Target, a calcineurin-like phosphoesterase domain-containing protein from Ermolyevavirinae: MSVIDITDRRHIYFVGDLHGDWKALKFFLDQVEFNYRDIIVSVGDLFDRGDKPLEVINFFLYTENALAVLGNHEDMAIQGLVHGDNRWAMTWIQNGGDWFLDYPEGMIKGILKQIEKEFPYQLTLRYENTKFGVTHAEAPTEHWDDYVQRAGRYHPDDNRAIWGRSAIKGNRFTNIRGVDFTIHGHSVRDSVTSIGNQMWIDTGSVFDGGDRKYGLTVMEWDKSGKGGWVNHRIIRNHFERGGLEHLII

Starting binder, a nanobody numbered sequentially along its chain: QVQLQESGGGLVQAGGSLRLSCTTSGLSYSVFAISWFRQAPGEEREFVGAILMIDGYTDYADSVKGRFTISRDNAKNTFYLQMNSLKTEDTAVYYCAAIESADWRRPEEYNYWGQGTQVTVSS

The site was a largely helical surface of the target, where nonpolar residues such as L54, F59, L61, M107 and I111 lay among polar ones such as D30, E55 and N58. The binder's CDR1 reached from the target's W22 and F34 across to N58, CDR2 covered L61, Y62 and M107, and CDR3 met K52, L54, E55 and M107. Every structure and outcome described here came from computation, not from experiment. Each candidate was made from the best design so far, the incumbent, and compared with it.

## Candidate 1: V31I

V31I added one carbon to a CDR1 residue that engaged the target through its backbone, by a hydrogen bond to N58. The binder with V31I was predicted to match the incumbent, and the mutation was not kept. The backbone bond persisted and no new contact formed. Isoleucine, nonpolar and β-branched like valine, probably supported the loop in the same way.

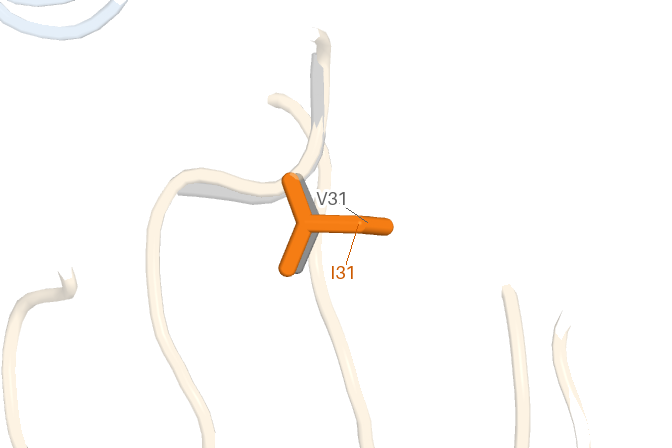
V31I, with no target residue near enough to draw; close-ups show the old side chain in gray, the new in orange and target residues in blue. Throughout, dashed lines are the polar contacts of just the one model drawn; the description keeps to bonds found in a majority of the models.

## Candidate 2: Y29K

Y29K replaced a CDR1 tyrosine that lay against the target's L29, F34 and F59 and hydrogen-bonded to D30. Swapping in lysine left a far weaker predicted binder, which was discarded. The variant could not be placed reliably on the target, so its contacts were unknown. A flexible, charged chain was presumably a poor substitute for an aromatic ring among three hydrophobic neighbors, even with an aspartate nearby.

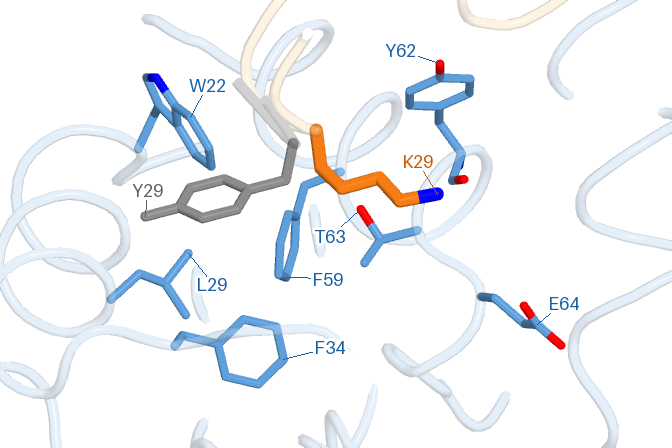
Y29K, overlaid on the earlier design's pose, with target residues including L29, F34 and F59.

## Candidate 3: D55N

D55N neutralized a CDR2 aspartate that only grazed the target's G110 and I111. The variant was predicted to engage the target more strongly and became the incumbent. Asparagine brushed the same residues, along with M107 and Q114, while the binder's L52 lost its contact with M107. Such light contacts explained little. The benefit may have come from removing a charge beside a mostly nonpolar patch, since an amide costs less to strip of water than a carboxylate.

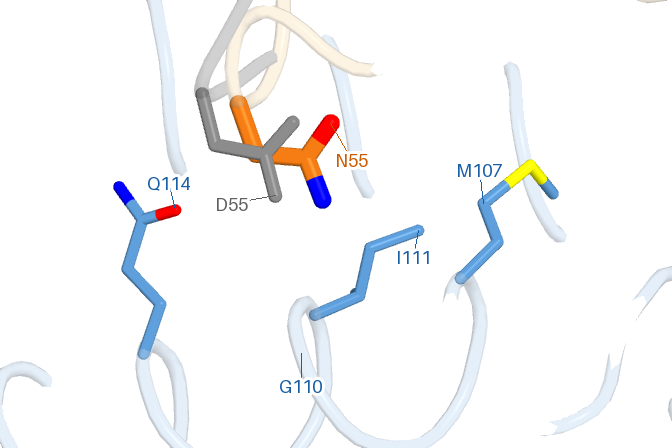
D55N beside the target's M107, G110, I111 and Q114.

## Candidate 4: Y57Q

Y57Q removed a CDR2 ring that rested on the target's P104 and M107. In the prediction it underperformed the incumbent, which stayed in place. Glutamine still touched M107 and hydrogen-bonded to its backbone, but no longer reached P104. Elsewhere, the binder's L52 regained M107 and its A102 met the target's Y103. These additions apparently could not replace a broad aromatic face against proline and methionine.

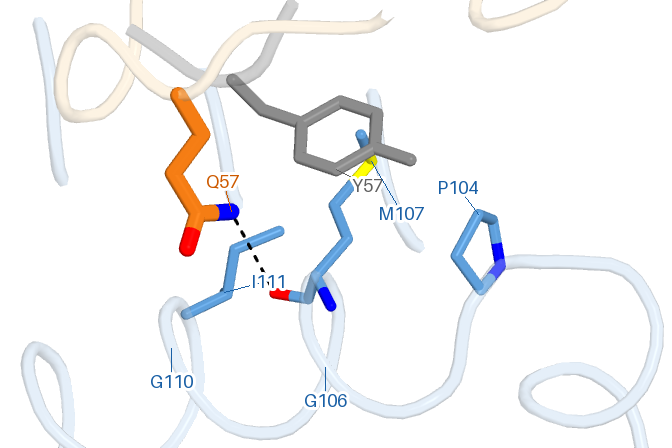
Y57Q with target residues including P104 and M107.

## Candidate 5: A102K

A102K put a long, charged side chain into CDR3, where alanine had nestled against the target's L54 and made a backbone hydrogen bond to E55. Predicted binding was far looser, and the candidate was dropped. Lysine kept the backbone bond but traded L54 for the target's Y103, forming no salt bridge with E55; the binder's L52 again touched M107. The space beside L54 was probably too confined for so long a residue.

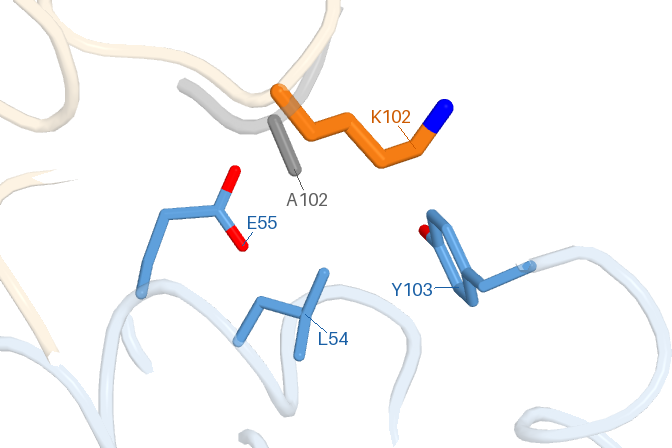
A102K with the target's L54, E55 and Y103.

## Candidate 6: A102S

A102S added only a hydroxyl to the same alanine, next to the target's L54 and E55. The sequence containing it bound with about unchanged tightness in the model, so alanine stayed. Serine preserved both original contacts and made a further hydrogen bond to E55, while the binder's S30 lost touch with the target's K26. A small residue seemed to fit, but the new bond may merely have replaced bonds to water.

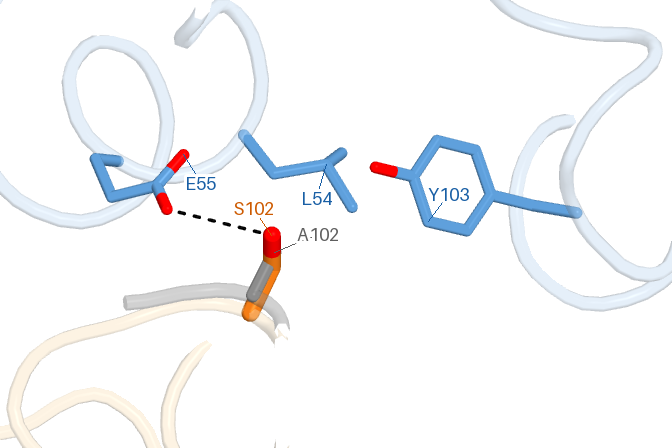
A102S with the target's L54, E55 and Y103.

## Candidate 7: V31H

V31H introduced a polar ring at the CDR1 position whose backbone bonded to the target's N58. The binder with V31H was predicted to fall far below the incumbent and was set aside. The backbone bond survived, and the binder's L52 regained M107, so the contacts did not account for the loss. Histidine may have fitted poorly within the binder's own loop, where valine and isoleucine had both served.

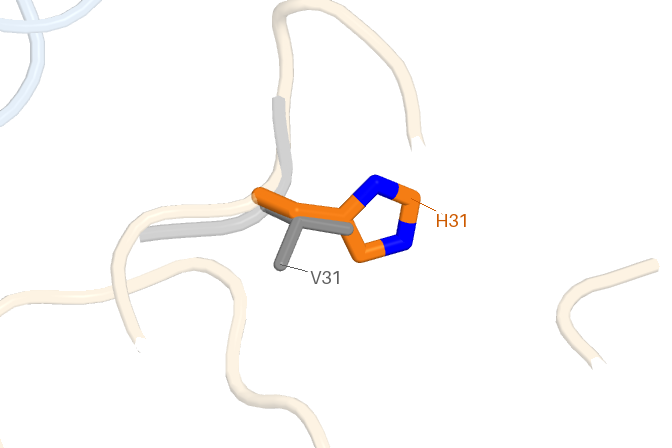
V31H, with no target residue close enough to be shown.

## Candidate 8: I54P

I54P changed a CDR2 isoleucine that contacted the target's I57, N58, L61 and I111. Swapping in proline was expected to leave a much weaker binder, and the incumbent remained. Of those contacts only N58 survived, although a backbone hydrogen bond to the target's Q114 appeared and the binder's L52 returned to M107. Proline restricts the backbone and lacks an amide hydrogen, so it may have forced an unfavorable fit against this helix.

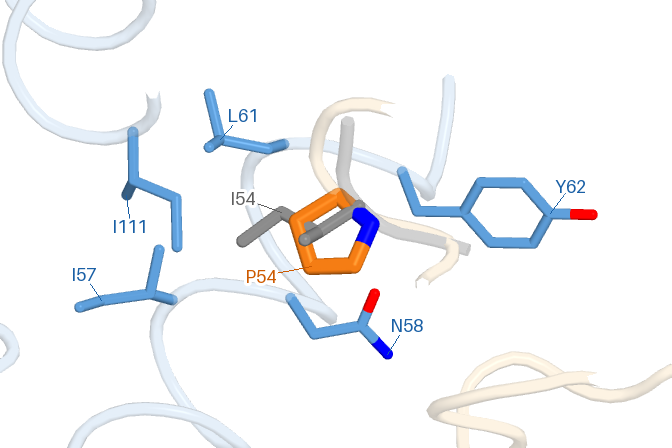
I54P among the target's I57, N58, L61, Y62 and I111.

## Candidate 9: I54T

I54T placed a smaller, polar, still β-branched residue where isoleucine had met the target's I57, N58, L61 and I111. The variant engaged the target less strongly in the prediction and was not adopted. Threonine touched only N58, and the binder's L52 recovered M107. A hydroxyl was probably ill suited to these mainly hydrophobic surroundings, and no new hydrogen bond to the target offset the lost packing.

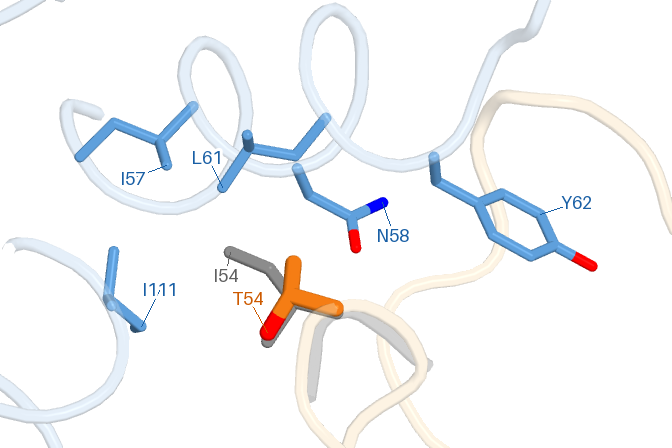
I54T among the target's I57, N58, L61, Y62 and I111.

## Candidate 10: M53V

M53V shortened a CDR2 methionine that lay on the target's Y62. Its computed standing was below the incumbent's, so methionine was retained. Valine still touched Y62. Elsewhere in the binder, L52 regained M107, I54 formed a backbone hydrogen bond to Q114, and S30 lost K26. These shifts gave no clear explanation, but a flexible, sulfur-bearing chain may have covered the tyrosine ring better than a short, branched one.

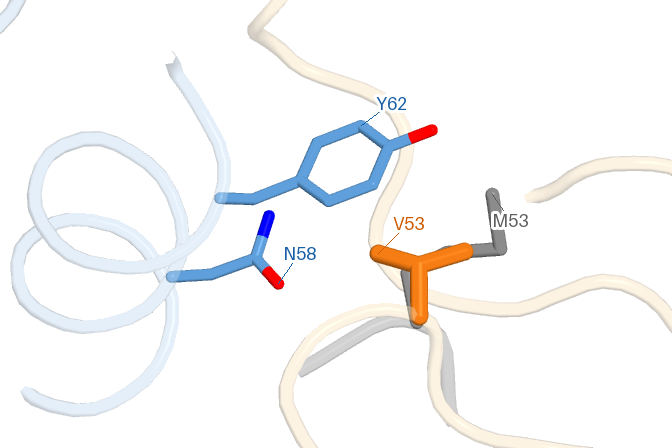
M53V beside the target's N58 and Y62.

## Candidate 11: E100D

E100D kept the charge but trimmed one carbon from a CDR3 glutamate that made only glancing contact with the target's W22 and E55. Predicted binding was looser, and the mutation was left behind. Aspartate skimmed the same residues and also K26, which the binder's S30 no longer contacted. The cause was unclear; holding the carboxylate nearer the backbone may have unsettled the neighboring loops.

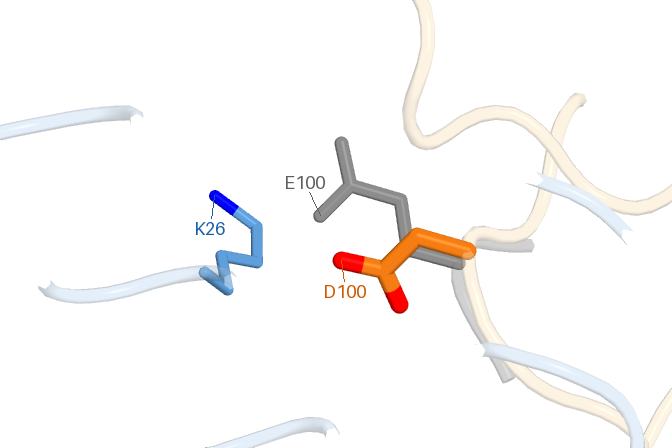
E100D near the target's K26.

## Candidate 12: V31N

V31N exchanged the CDR1 valine, backbone-bonded to the target's N58, for an amide of similar size. The sequence containing it was modelled as binding far more loosely and was not pursued. Once again the backbone bond held, and the target contacts offered no reason. With isoleucine tolerated and both polar replacements costly, the position appeared to need a branched, nonpolar side chain, perhaps to brace CDR1.

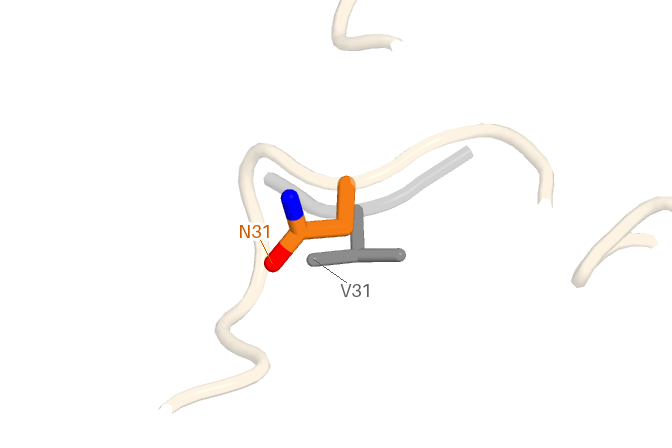
V31N, with no target residue within drawing range.

## Candidate 13: I54A

I54A cut back to a methyl group the CDR2 isoleucine that touched the target's I57, N58, L61 and I111. The binder with I54A was predicted to outbind the incumbent and replaced it, carrying D55N along. Alanine gave up I57 and I111 but kept N58 and L61, and gained a backbone hydrogen bond to N58. The binder's S30 lost K26, and its L52 regained M107, as it had in several weaker candidates.

The small side chain probably let the loop settle closer to the helix. Proline and threonine had also shed bulk, but neither held L61 or made the bond to N58.

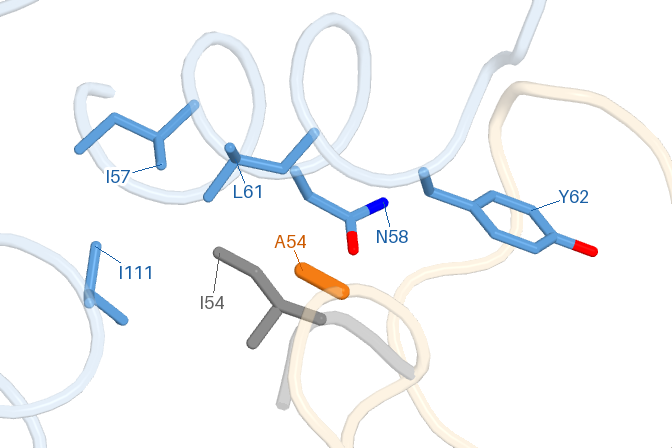
I54A among the target's I57, N58, L61, Y62 and I111.

## Candidate 14: I99V

I99V removed one carbon from a CDR3 residue with no persistent contact with the target. Swapping in valine left an about equally good predicted binder, and the incumbent was unchanged. Valine likewise made no lasting contact, though the binder's W104 lost its packing against the target's Y103. A conservative change away from the contact surface seemed to matter little.

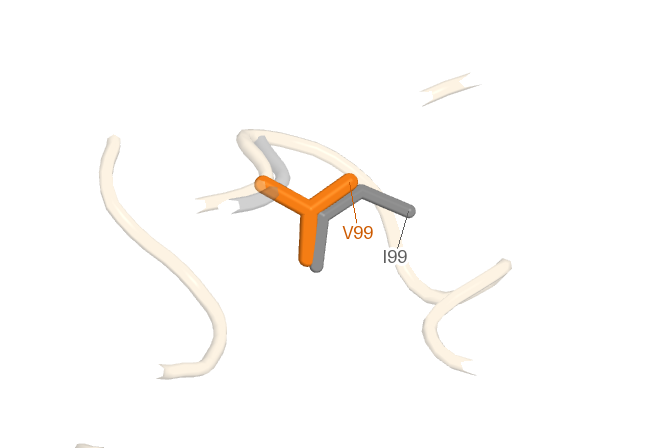
I99V, with no target residue near enough to appear.

## Candidate 15: A102S

A102S was tested again, now alongside I54A, at the CDR3 alanine that touched the target's L54 and backbone-bonded to E55. The variant was predicted to engage the target about as strongly as the incumbent and was not kept. Serine again retained both contacts and added a hydrogen bond to E55. The repeat supported the inference that this extra bond brought no net gain.

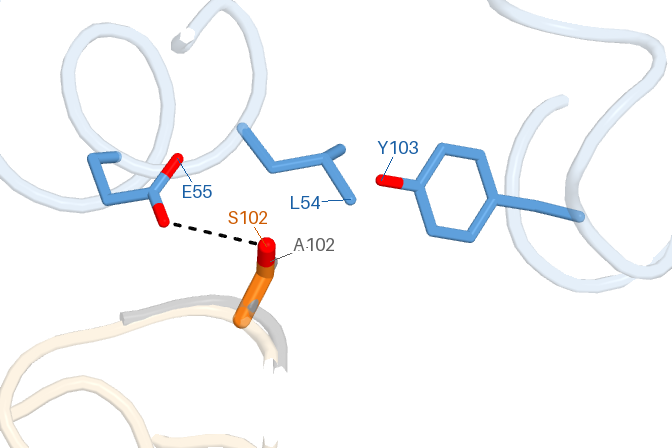
A102S in the I54A background, with the target's L54, E55 and Y103.

## The final design

The best design overall was candidate 13: QVQLQESGGGLVQAGGSLRLSCTTSGLSYSVFAISWFRQAPGEEREFVGAILMANGYTDYADSVKGRFTISRDNAKNTFYLQMNSLKTEDTAVYYCAAIESADWRRPEEYNYWGQGTQVTVSS

It differed from the start by two adjacent CDR2 mutations, I54A and D55N, each an improvement when introduced. It was predicted to bind far better than the starting nanobody, with a confidently modelled interface.

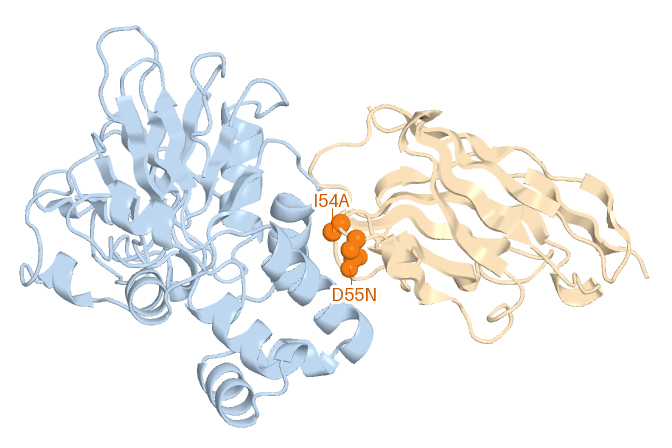
The whole final complex, with the target pale blue, the binder pale orange and the side chains changed by I54A and D55N as orange spheres.

## What the target wanted

The predictions favored aromatic or long nonpolar side chains on the target's hydrophobic patches: the binder's Y29 against L29, F34 and F59, its Y57 against M107, and its M53 against Y62. The binder's S30, F32, L52 and W104 also contributed contacts but were never varied.

Where the binder's backbone bonded to the target, the predictions favored compact residues: alanine at 54, facing N58 and L61, and alanine or serine at 102, facing L54 and E55. Binder position 31 did best with valine or isoleucine, 55 with asparagine rather than aspartate, and 100 with glutamate rather than aspartate.

The choices to avoid, as modelled, were lysine at 29 or 102, histidine or asparagine at 31, and proline at 54, followed by threonine at 54, valine at 53 and glutamine at 57. An added hydrogen bond did not by itself ensure stronger predicted binding; the side chain also had to suit the space and polarity around it.